Side-chain recognition in a minibinder for a bacterial release factor methyltransferase

The starting design is an 83-residue minibinder that lays its fourth helix across the target, peptide chain release factor N(5)-glutamine methyltransferase.

Target sequence: MTEAGAVAAGSGLPRHEAERLLVVAAGRTLTPFEEVDGETMEQFASLASRRRNGEPLQYLEGTVQFGPLELLCDSRALIPRPETERLWELAVKGSVPETVVDLCTGSGCLALATKHAVPTAEVHGADLSPDALGLAMENGDYTDLDVAWHRGDLFEALPDRLRGTIDLLLSNPPYVAADEASALPIDVREHEPTLALVGGRSGLEIIERIANELGDWLALGGRFLLEIGETQAGAALELFAPFGPIVHNDLAGRPRIIEGRA

Starting binder sequence: ERTPEERALQAYYERLAAMSDEEFEAFLEEIRPKYGPFDPDYDDDYDYAPFDDDPEFDIIIRAYLAFRQRNRGRPGWGYPFRR

In silico complex, binder last:
Amino acid sequence: MTEAGAVAAGSGLPRHEAERLLVVAAGRTLTPFEEVDGETMEQFASLASRRRNGEPLQYLEGTVQFGPLELLCDSRALIPRPETERLWELAVKGSVPETVVDLCTGSGCLALATKHAVPTAEVHGADLSPDALGLAMENGDYTDLDVAWHRGDLFEALPDRLRGTIDLLLSNPPYVAADEASALPIDVREHEPTLALVGGRSGLEIIERIANELGDWLALGGRFLLEIGETQAGAALELFAPFGPIVHNDLAGRPRIIEGRA
Amino acid sequence: ERTPEERALQAYYERLAAMSDEEFEAFLEEIRPKYGPFDPDYDDDYDYAPFDDDPEFDIIIRAYLAFRQRNRGRPGWGYPFRR
């Protein structure tokens, strides 16, 4: 038996990270000066090593917060970002859409948070990755929120009956340029799925495909909100010009979200 | 045998652990100017490294993790600083 504080202090990790991983290893929260057994110490050492090698804390913990929800989190999908929470807040503010679509749904975070905020909405999530949809379906069960999930490539995933009916279209598409992927932090580029990150050679390819089809799918007066890279605002404004677009900044004051209407 | 300092830290933890959830949320808001937002869940820019040698911070983290655990999965529950 060894005191938990000494185990944390000796880990080589920031104390708050070590404490979170001790909770994972012990399977419960700890009181001050509590001693932990050899099995817990071995589990903690393994987690700490993985963390020092760049594995995200959220994957090691197995969950992440997104708005009002706790979501399951693992390497099948992008870890939900604070910027994407801002998109969700803007999307649900002052509206009660009947039909909502989340393209590139990943873990399901936008779709599920929207269903939570607007329980009367018919919400759909689509993703090309079967792994991501597996996680999204598990999150639907975990949160007890009813979303229809579709596998496919953007709009090709959706039932044809949704054409011209979508009141709110959301997306956090992959937008990292292929030649910029190597500059991402180690925990992102080595542990999160490349498909969720890289949006083609320029990073604009997925966003452009959405812009080209969007008009066929939105209802009259339907809204869209997409997350974009901070250097992409000018290009996005041009691509979405028919929809009267505006760009919102993230909390750091950087361009992040493009919004418009049919 | 615990030192007087360790007994004081244990008593501090017990006081925090006895708070209602509403009282603890208010406590987190009151300490925010000193310790920051307590949002360790993913890639945020807040640097807690200055507090690695602060025994009060260690107690607060432990109480926060207990608070977080008992609030997991509650409808409408979210970390109060992430707005």
């Amino acid at each position: 038996m060894t005191e938990a504080g000494a185990v944390a202090a000796g880990s080589g990790l920031p104390r708050h990270e070590a404490e979170r991983l001790l909770v994972v290893a012990a399977g419960r929260t700890l009181t001050p000066f509590e001693e932990v057994d050899g099995e817990t110490m071995e589990q903690f050492a393994s987690l700490a090593s993985r963390r020092r090698n760049g594995e995200p804390l959220q994957y090691l913990e197995g969950t992440v917060q997104f708005g009002p929800l706790e979501l399951l989190c693992d390497s099948r999908a992008l870890i939900p970002r604070p910027e994407t929470e801002r998109l969700w807040e803007l999307a649900v503010k002052g509206s009660v859409p009947e039909t909502v679509v989340d393209l590139c749904t990943g873990s399901g975070c936008l779709a599920l948070a929207t269903k939570h905020a607007v329980p009367t909405a018919e919400v759909h999530g689509a993703d090309l990755s079967p792994d991501a949809l597996g996680l999204a379906m598990e999150n639907g069960d975990y949160t007890d929120l009813d979303v229809a999930w579709h596998r496919g490539d953007l709009f090709e995933a959706l039932p044809d009956r949704l054409r011209g009916t979508i009141d709110l279209l959301l997306s956090n598409p992959p937008y990292v340029a292929a030649d910029e992927a190597s500059a991402l932090p180690i925990d992102v580029r080595e542990h999160e799925p490349t498909l969720a990150l890289v949006g083609g050679r320029s990073g604009l390819e997925i966003i452009e495909r959405i812009a080209n089809e969007l008009g066929d799918w939105l209802a009259l007066g339907g809204r869209f909100l997409l997350e974009i890279g901070e250097t992409q605002a000018g290009a996005a404004l041009e691509l979405f010009a028919p929809f009267g677009p505006i760009v919102h900044n993230d909390l750091a004051g950087r361009p992040r979200i493009i919004e418009g209407r049919a | 045998e615990r030192t007087p300092e360790e007994r004081a830290l244990q008593a501090y933890y017990e006081r925090l652990a006895a708070m209602s959830d509403e009282e603890f949320e208010a406590f987190l808001e009151e300490i925010r100017p000193k310790y920051g937002p307590f949002d360790p869940d993913y890639d945020d820019d807040y640097d807690y490294a200055p507090f690695d040698d602060d025994p009060e911070f260690d107690i607060i983290i432990r109480a926060y993790l207990a608070f977080r655990q008992r609030n997991r999965g509650r409808p409408g529950w979210g970390y109060p600083f992430r707005r």

That fourth helix covers target helix residues R15 to V23 and the adjoining loop from T29 to P32. The binder's first helix rests on target P32 and F33, a loop around binder D41 meets target R20, and the fifth helix reaches target Q65 and E85. All structures and binding effects described here are calculated, and only experiments could confirm them. Each candidate is compared with the baseline, the best design up to that point.

1. G73Y replaces a binder loop glycine that only grazes target E70. Predicted binding is reduced. The tyrosine lies against target P68, but the binder shifts and loses its hydrogen bond to the backbone of target R15. The loop may need glycine's flexibility or small size.

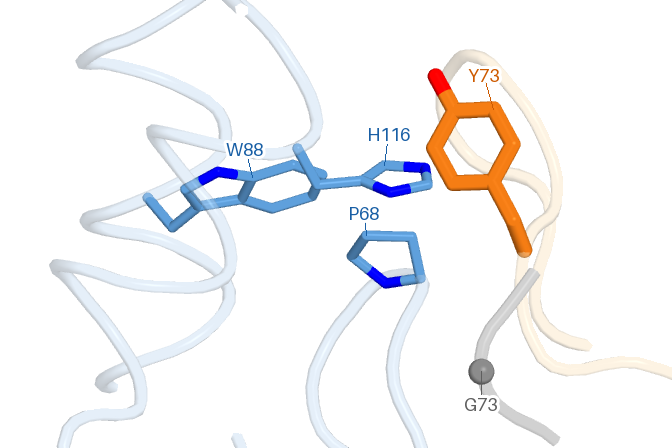
G73Y near target P68, W88 and H116, with the old binder laid onto the new pose; close-ups show old side chains in gray, new ones in orange and target residues in blue. Here and below, any dashes link polar atoms that lie close in one sampled model; the text goes by what most predictions agree on, which may be fewer bonds.

2. R82V changes a fifth-helix arginine that forms a salt bridge with target E85. It is predicted to be severely damaging. No reliable pose emerges. Valine cannot pair with glutamate and suits helices poorly, and either drawback could contribute.

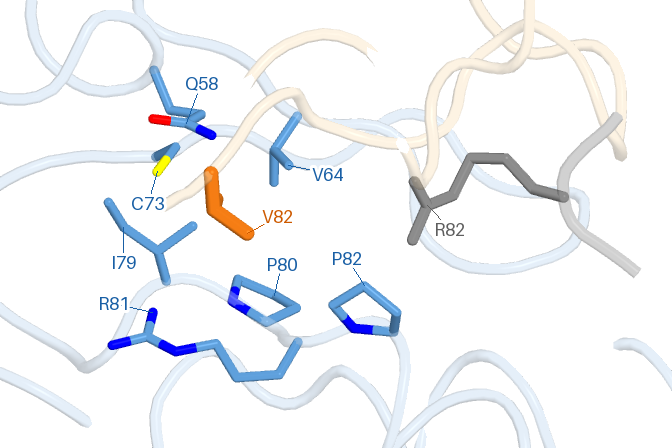
R82V, laid onto the earlier design's pose, near target Q58, V64 and P80 to P82.

3. Y13N and D41L alter a first-helix tyrosine lying on target T31 and P32, and a loop aspartate bonded to target R20 and Q58. The candidate is inferior by the computed score. Its placement is uncertain, and the loss of an aromatic contact cannot be separated from that of a salt bridge.

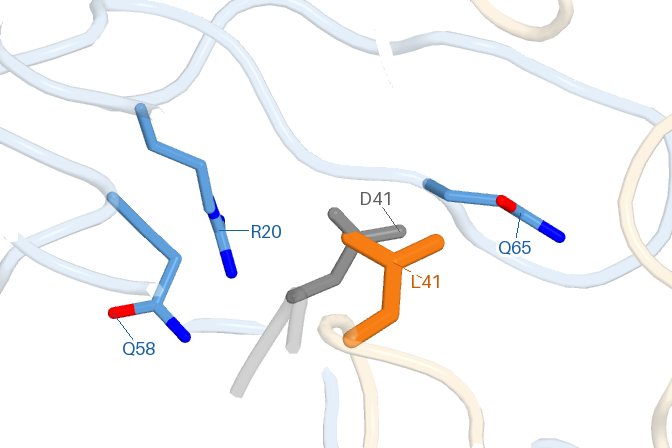
D41L with target R20, Q58 and Q65.

4. P40L replaces a loop proline that rests on target R20 and hydrogen-bonds to it through the backbone. Predicted binding is improved. Leucine keeps both contacts and reaches target H16, while binder G76 gains a backbone hydrogen bond with target P68. Extra packing or a freer loop could explain the gain. P40L enters the baseline.

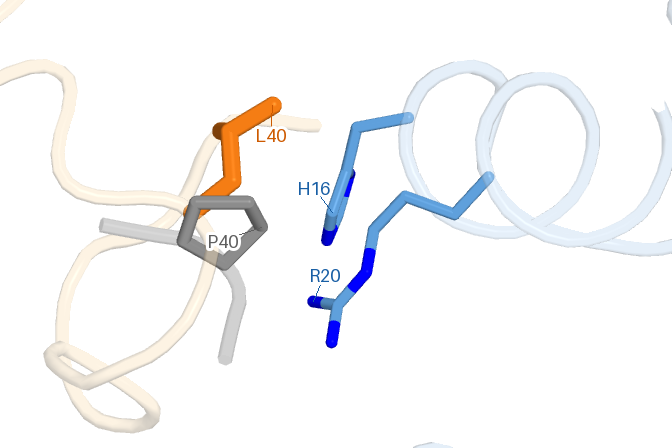
P40L with target H16 and R20.

5. R62W and Q69E both fall in the fourth helix, where the arginine pairs with target E19 and touches L30 and T31, and the glutamine touches target T29. The pair is predicted to be advantageous. Tryptophan spans target A4, G5, L30, T31 and P32 and hydrogen-bonds to E19, while glutamate contacts target V23 and T29. A broad ring with a hydrogen-bond donor plausibly suits this patch, although the two effects are not separated. Both changes are carried forward.

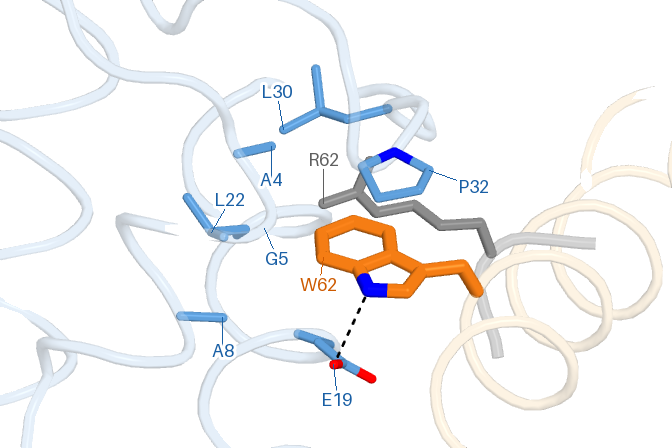
R62W with target A4, G5, E19, L30 and P32.

6. R2M, D41I, D43E and Y48R come together. Binder R2 pairs with target E3, D41 touches target Q65, D43 bonds to target H16 and R20, and Y48 lies on target H16. Predicted binding is reduced. The new arginine still touches target H16, but the other three lose steady contact, suggesting a cost from the missing polar links.

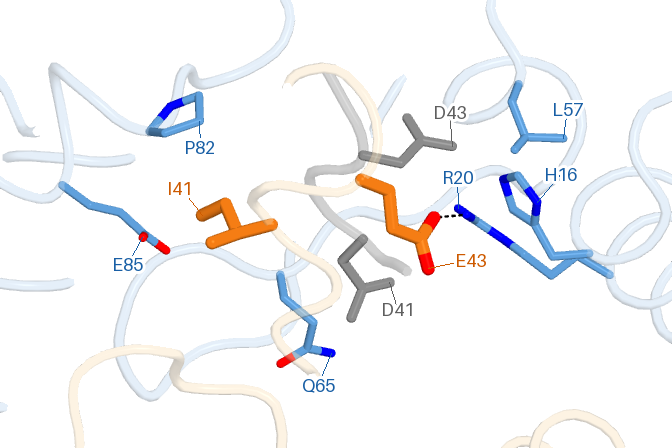
D43E and D41I near target H16, R20, Q65 and E85.

7. Q10E, Y13F and I59R change three binder residues lying on target F33, while Y79W changes a fifth-helix tyrosine that contacts target G67 and W88 and hydrogen-bonds to E89. The candidate is far inferior by the computed score. None of the four new residues holds a steady contact. Charges probably suit the phenylalanine patch poorly, but the disruption at position 79 may matter as much.

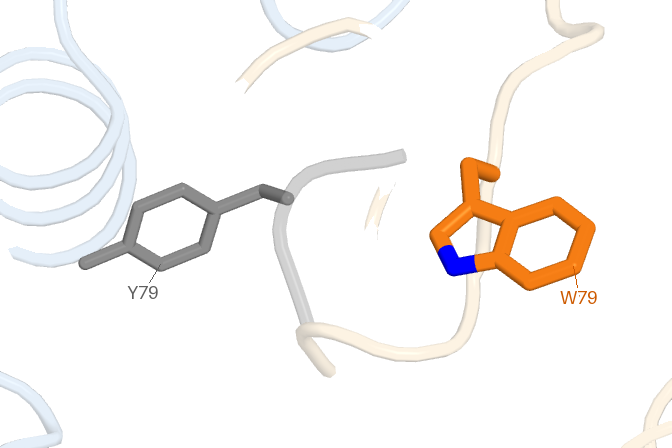
Y79W, with the old binder laid onto the new pose and no target residue near enough to draw.

8. D41N and I61Q replace the loop aspartate on target Q65 and a fourth-helix isoleucine that skims target H16 and E19. The pair is predicted to be tolerated. Asparagine hydrogen-bonds to target Q65 and E85, and glutamine settles on target H16, which binder L40 leaves. The new bonds may merely replace bonds to water, and the baseline stands.

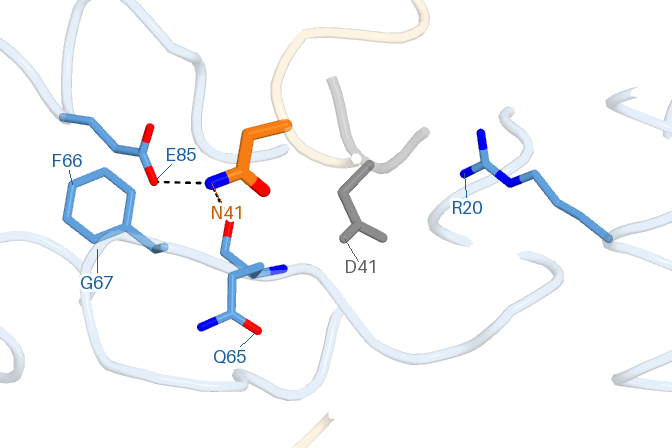
D41N with target R20, Q65 and E85.

9. Q10L, L40A, D43E and Y79L alter binder residues that touch, respectively, target F33, H16 and R20, that same pair again, and G67, W88 and E89. Predicted binding is reduced. L10 keeps target F33 and E43 keeps the salt bridge to target R20, but A40 scarcely reaches R20 and L79 loses target W88 and E89. The two smaller side chains are plausible causes, though neither is isolated.

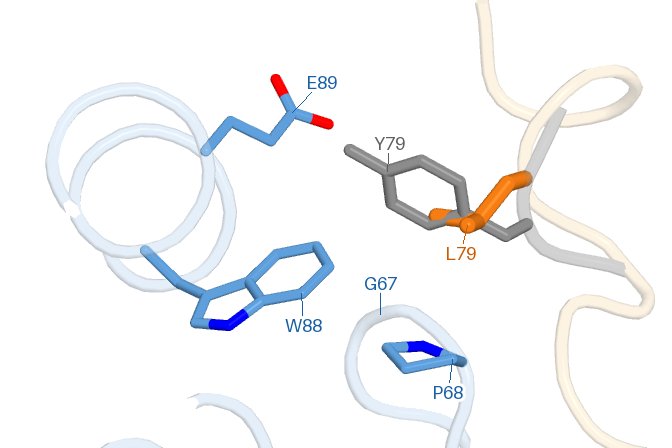
Y79L with target G67, P68, W88 and E89.

10. D41N and D44Y change two loop aspartates, the first touching target Q65 and the second lacking a steady partner. Predicted binding is essentially unchanged. Asparagine hydrogen-bonds to target Q58 and Q65, and tyrosine to target R81 and E192. Contacts lost by binder L40 and Y42 may offset these gains, and neither change is kept.

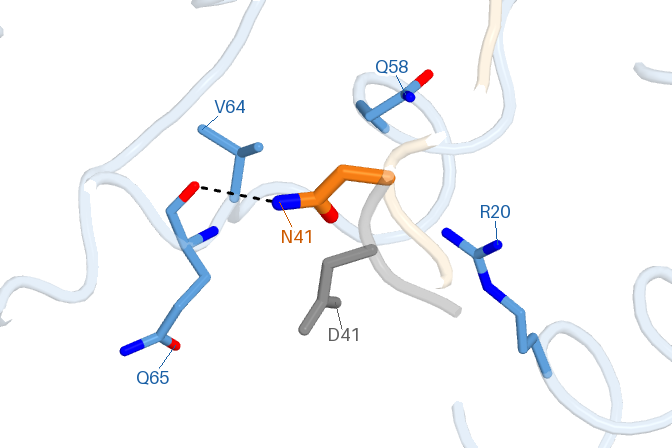
D41N with target R20, Q58, V64 and Q65.

11. D44Y, I61Q, A66L and R72N are combined. Binder D44 has no steady partner, I61 skims target H16 and E19, A66 touches target T29, and R72 pairs with target E70. The candidate is superior by the computed score. Q61 hydrogen-bonds to target E19, and binder E69 now hydrogen-bonds to target T29, while Y44, L66 and N72 make little or no contact. Better polar pairing along the fourth helix may be responsible, but I61Q and D44Y each appeared earlier without a gain, so no single change earns the credit. All four join the baseline.

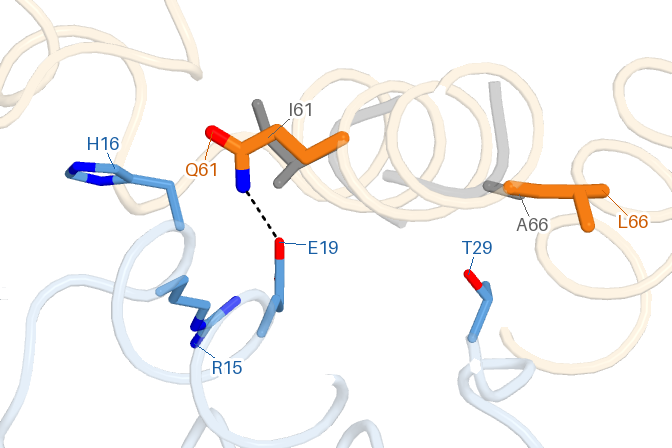
I61Q and A66L with target R15, H16, E19 and T29.

12. L40E and D41Y replace the leucine whose backbone bonds to target R20 and the aspartate that now only brushes target R20, Q58 and Q65. They are predicted to be tolerated. The backbone bond survives and the tyrosine makes only glancing contact, suggesting that these side chains contribute little in this setting. The baseline is retained.

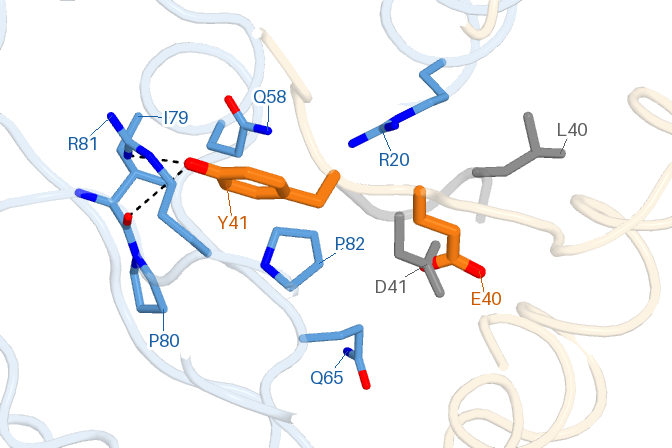
D41Y and L40E near target R20, Q58 and Q65, with the old binder laid onto the new pose.

13. Q10L, D43G, Q61V and W62V alter the binder's contact with target F33, its salt bridge to target R51, and two hydrogen bonds to target E19, one from the broadly packed tryptophan. Predicted binding is reduced. The binder shifts, and although L10 keeps its contact, the salt bridge and both hydrogen bonds disappear. V62 covers only target E19 and P32, so lost packing probably adds to the cost.

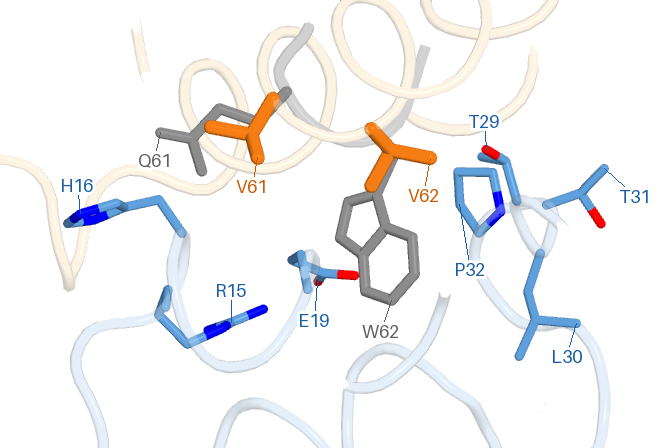
W62V and Q61V with target H16, E19 and T29 to P32.

14. L9F, D58P, L65E and R82E change a leucine grazing target F33, an aspartate near target E19, a leucine on target E19 and R20, and the arginine paired with target E85. The set is predicted to be highly damaging. No dependable pose is found. Proline may distort the fourth helix, and both new glutamates could face like charges.

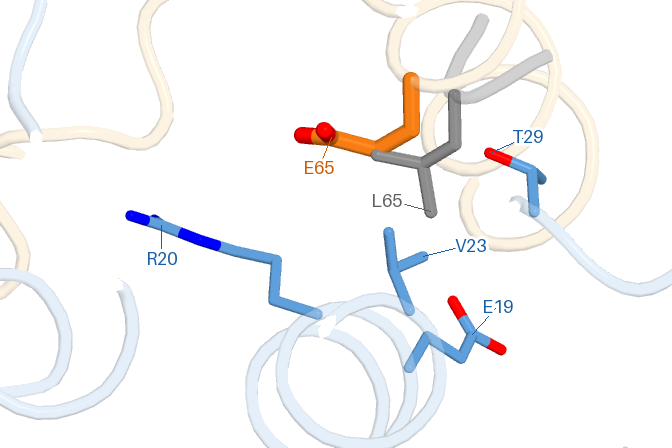
L65E with target E19, R20, V23 and T29.

15. Q10M, L65F, E69H and R83K alter the binder's packing on target F33, its packing on target E19 and R20, its hydrogen bonds to target T29, and its salt bridges to target E85 and E89. Predicted binding is sharply reduced. M10 and F65 still make contact in a shifted pose, but H69 loses the hydrogen bonds and K83 has no steady partner. Those losses, perhaps with crowding by the phenylalanine, could explain the drop.

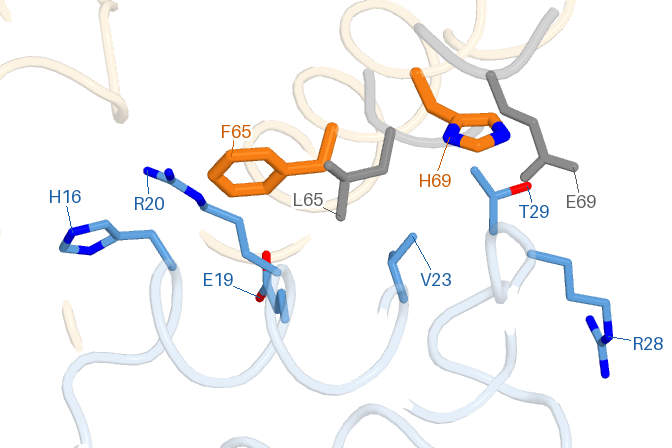
L65F and E69H with target H16, E19, R20, V23 and T29.

16. W62F replaces the tryptophan that spans target A4, G5 and L30 to P32 and hydrogen-bonds to E19. This candidate is inferior by the computed score. The binder shifts, and phenylalanine touches only target T29 to T31. Because the change is made alone, it suggests that the site rewards tryptophan's larger ring, its NH donor, or both.

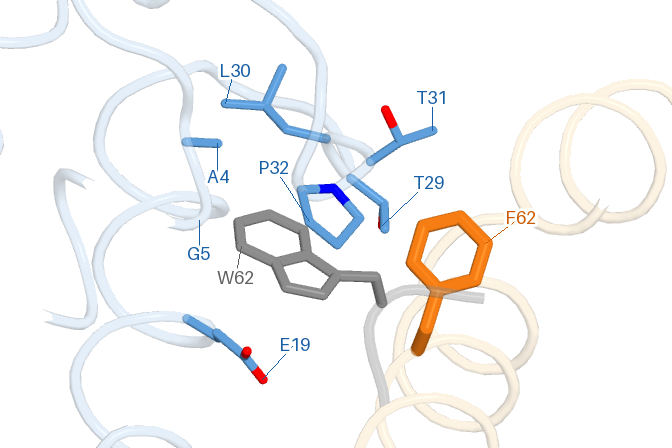
W62F with target A4, G5, E19 and T29 to P32.

Candidate 11 is the best overall, carrying P40L, D44Y, I61Q, R62W, A66L, Q69E and R72N. Its interface is confidently modelled, and its predicted binding is greatly improved over the start.

Final binder sequence: ERTPEERALQAYYERLAAMSDEEFEAFLEEIRPKYGPFDLDYDYDYDYAPFDDDPEFDIIQWAYLLFRERNNGRPGWGYPFRR

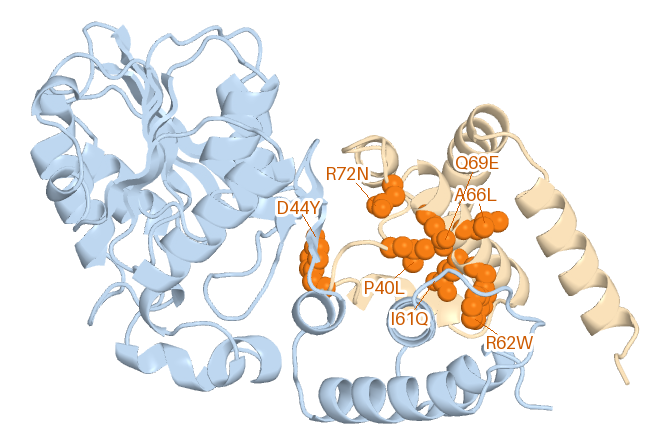
The whole final complex, with the target in pale blue, the binder in pale orange and side chains that differ from the start as orange spheres.

The predictions favor a fourth helix anchored by tryptophan at binder position 62, covering the target's A4, G5 and L30 to P32 patch while donating a hydrogen bond to E19. They also favor arginine at 82 opposite target E85 and glycine over tyrosine at 73. Leucine improves on proline at 40, although a later candidate with glutamate there fares about as well. These preferences rest on single changes.

Combined changes give weaker support to glutamine at binder position 61 for target E19, leucine at 65 over target E19 and R20, and glutamate at 69 for target T29. They likewise point to uncharged side chains at 10, 13 and 59 around target F33, tyrosine at 79 against target W88 and E89, and arginine at 83 for target E85 and E89. The predictions argue against shrinking the tryptophan, stripping positive charge from the binder's C-terminal end, or any change that displaces the established contacts to add a new one.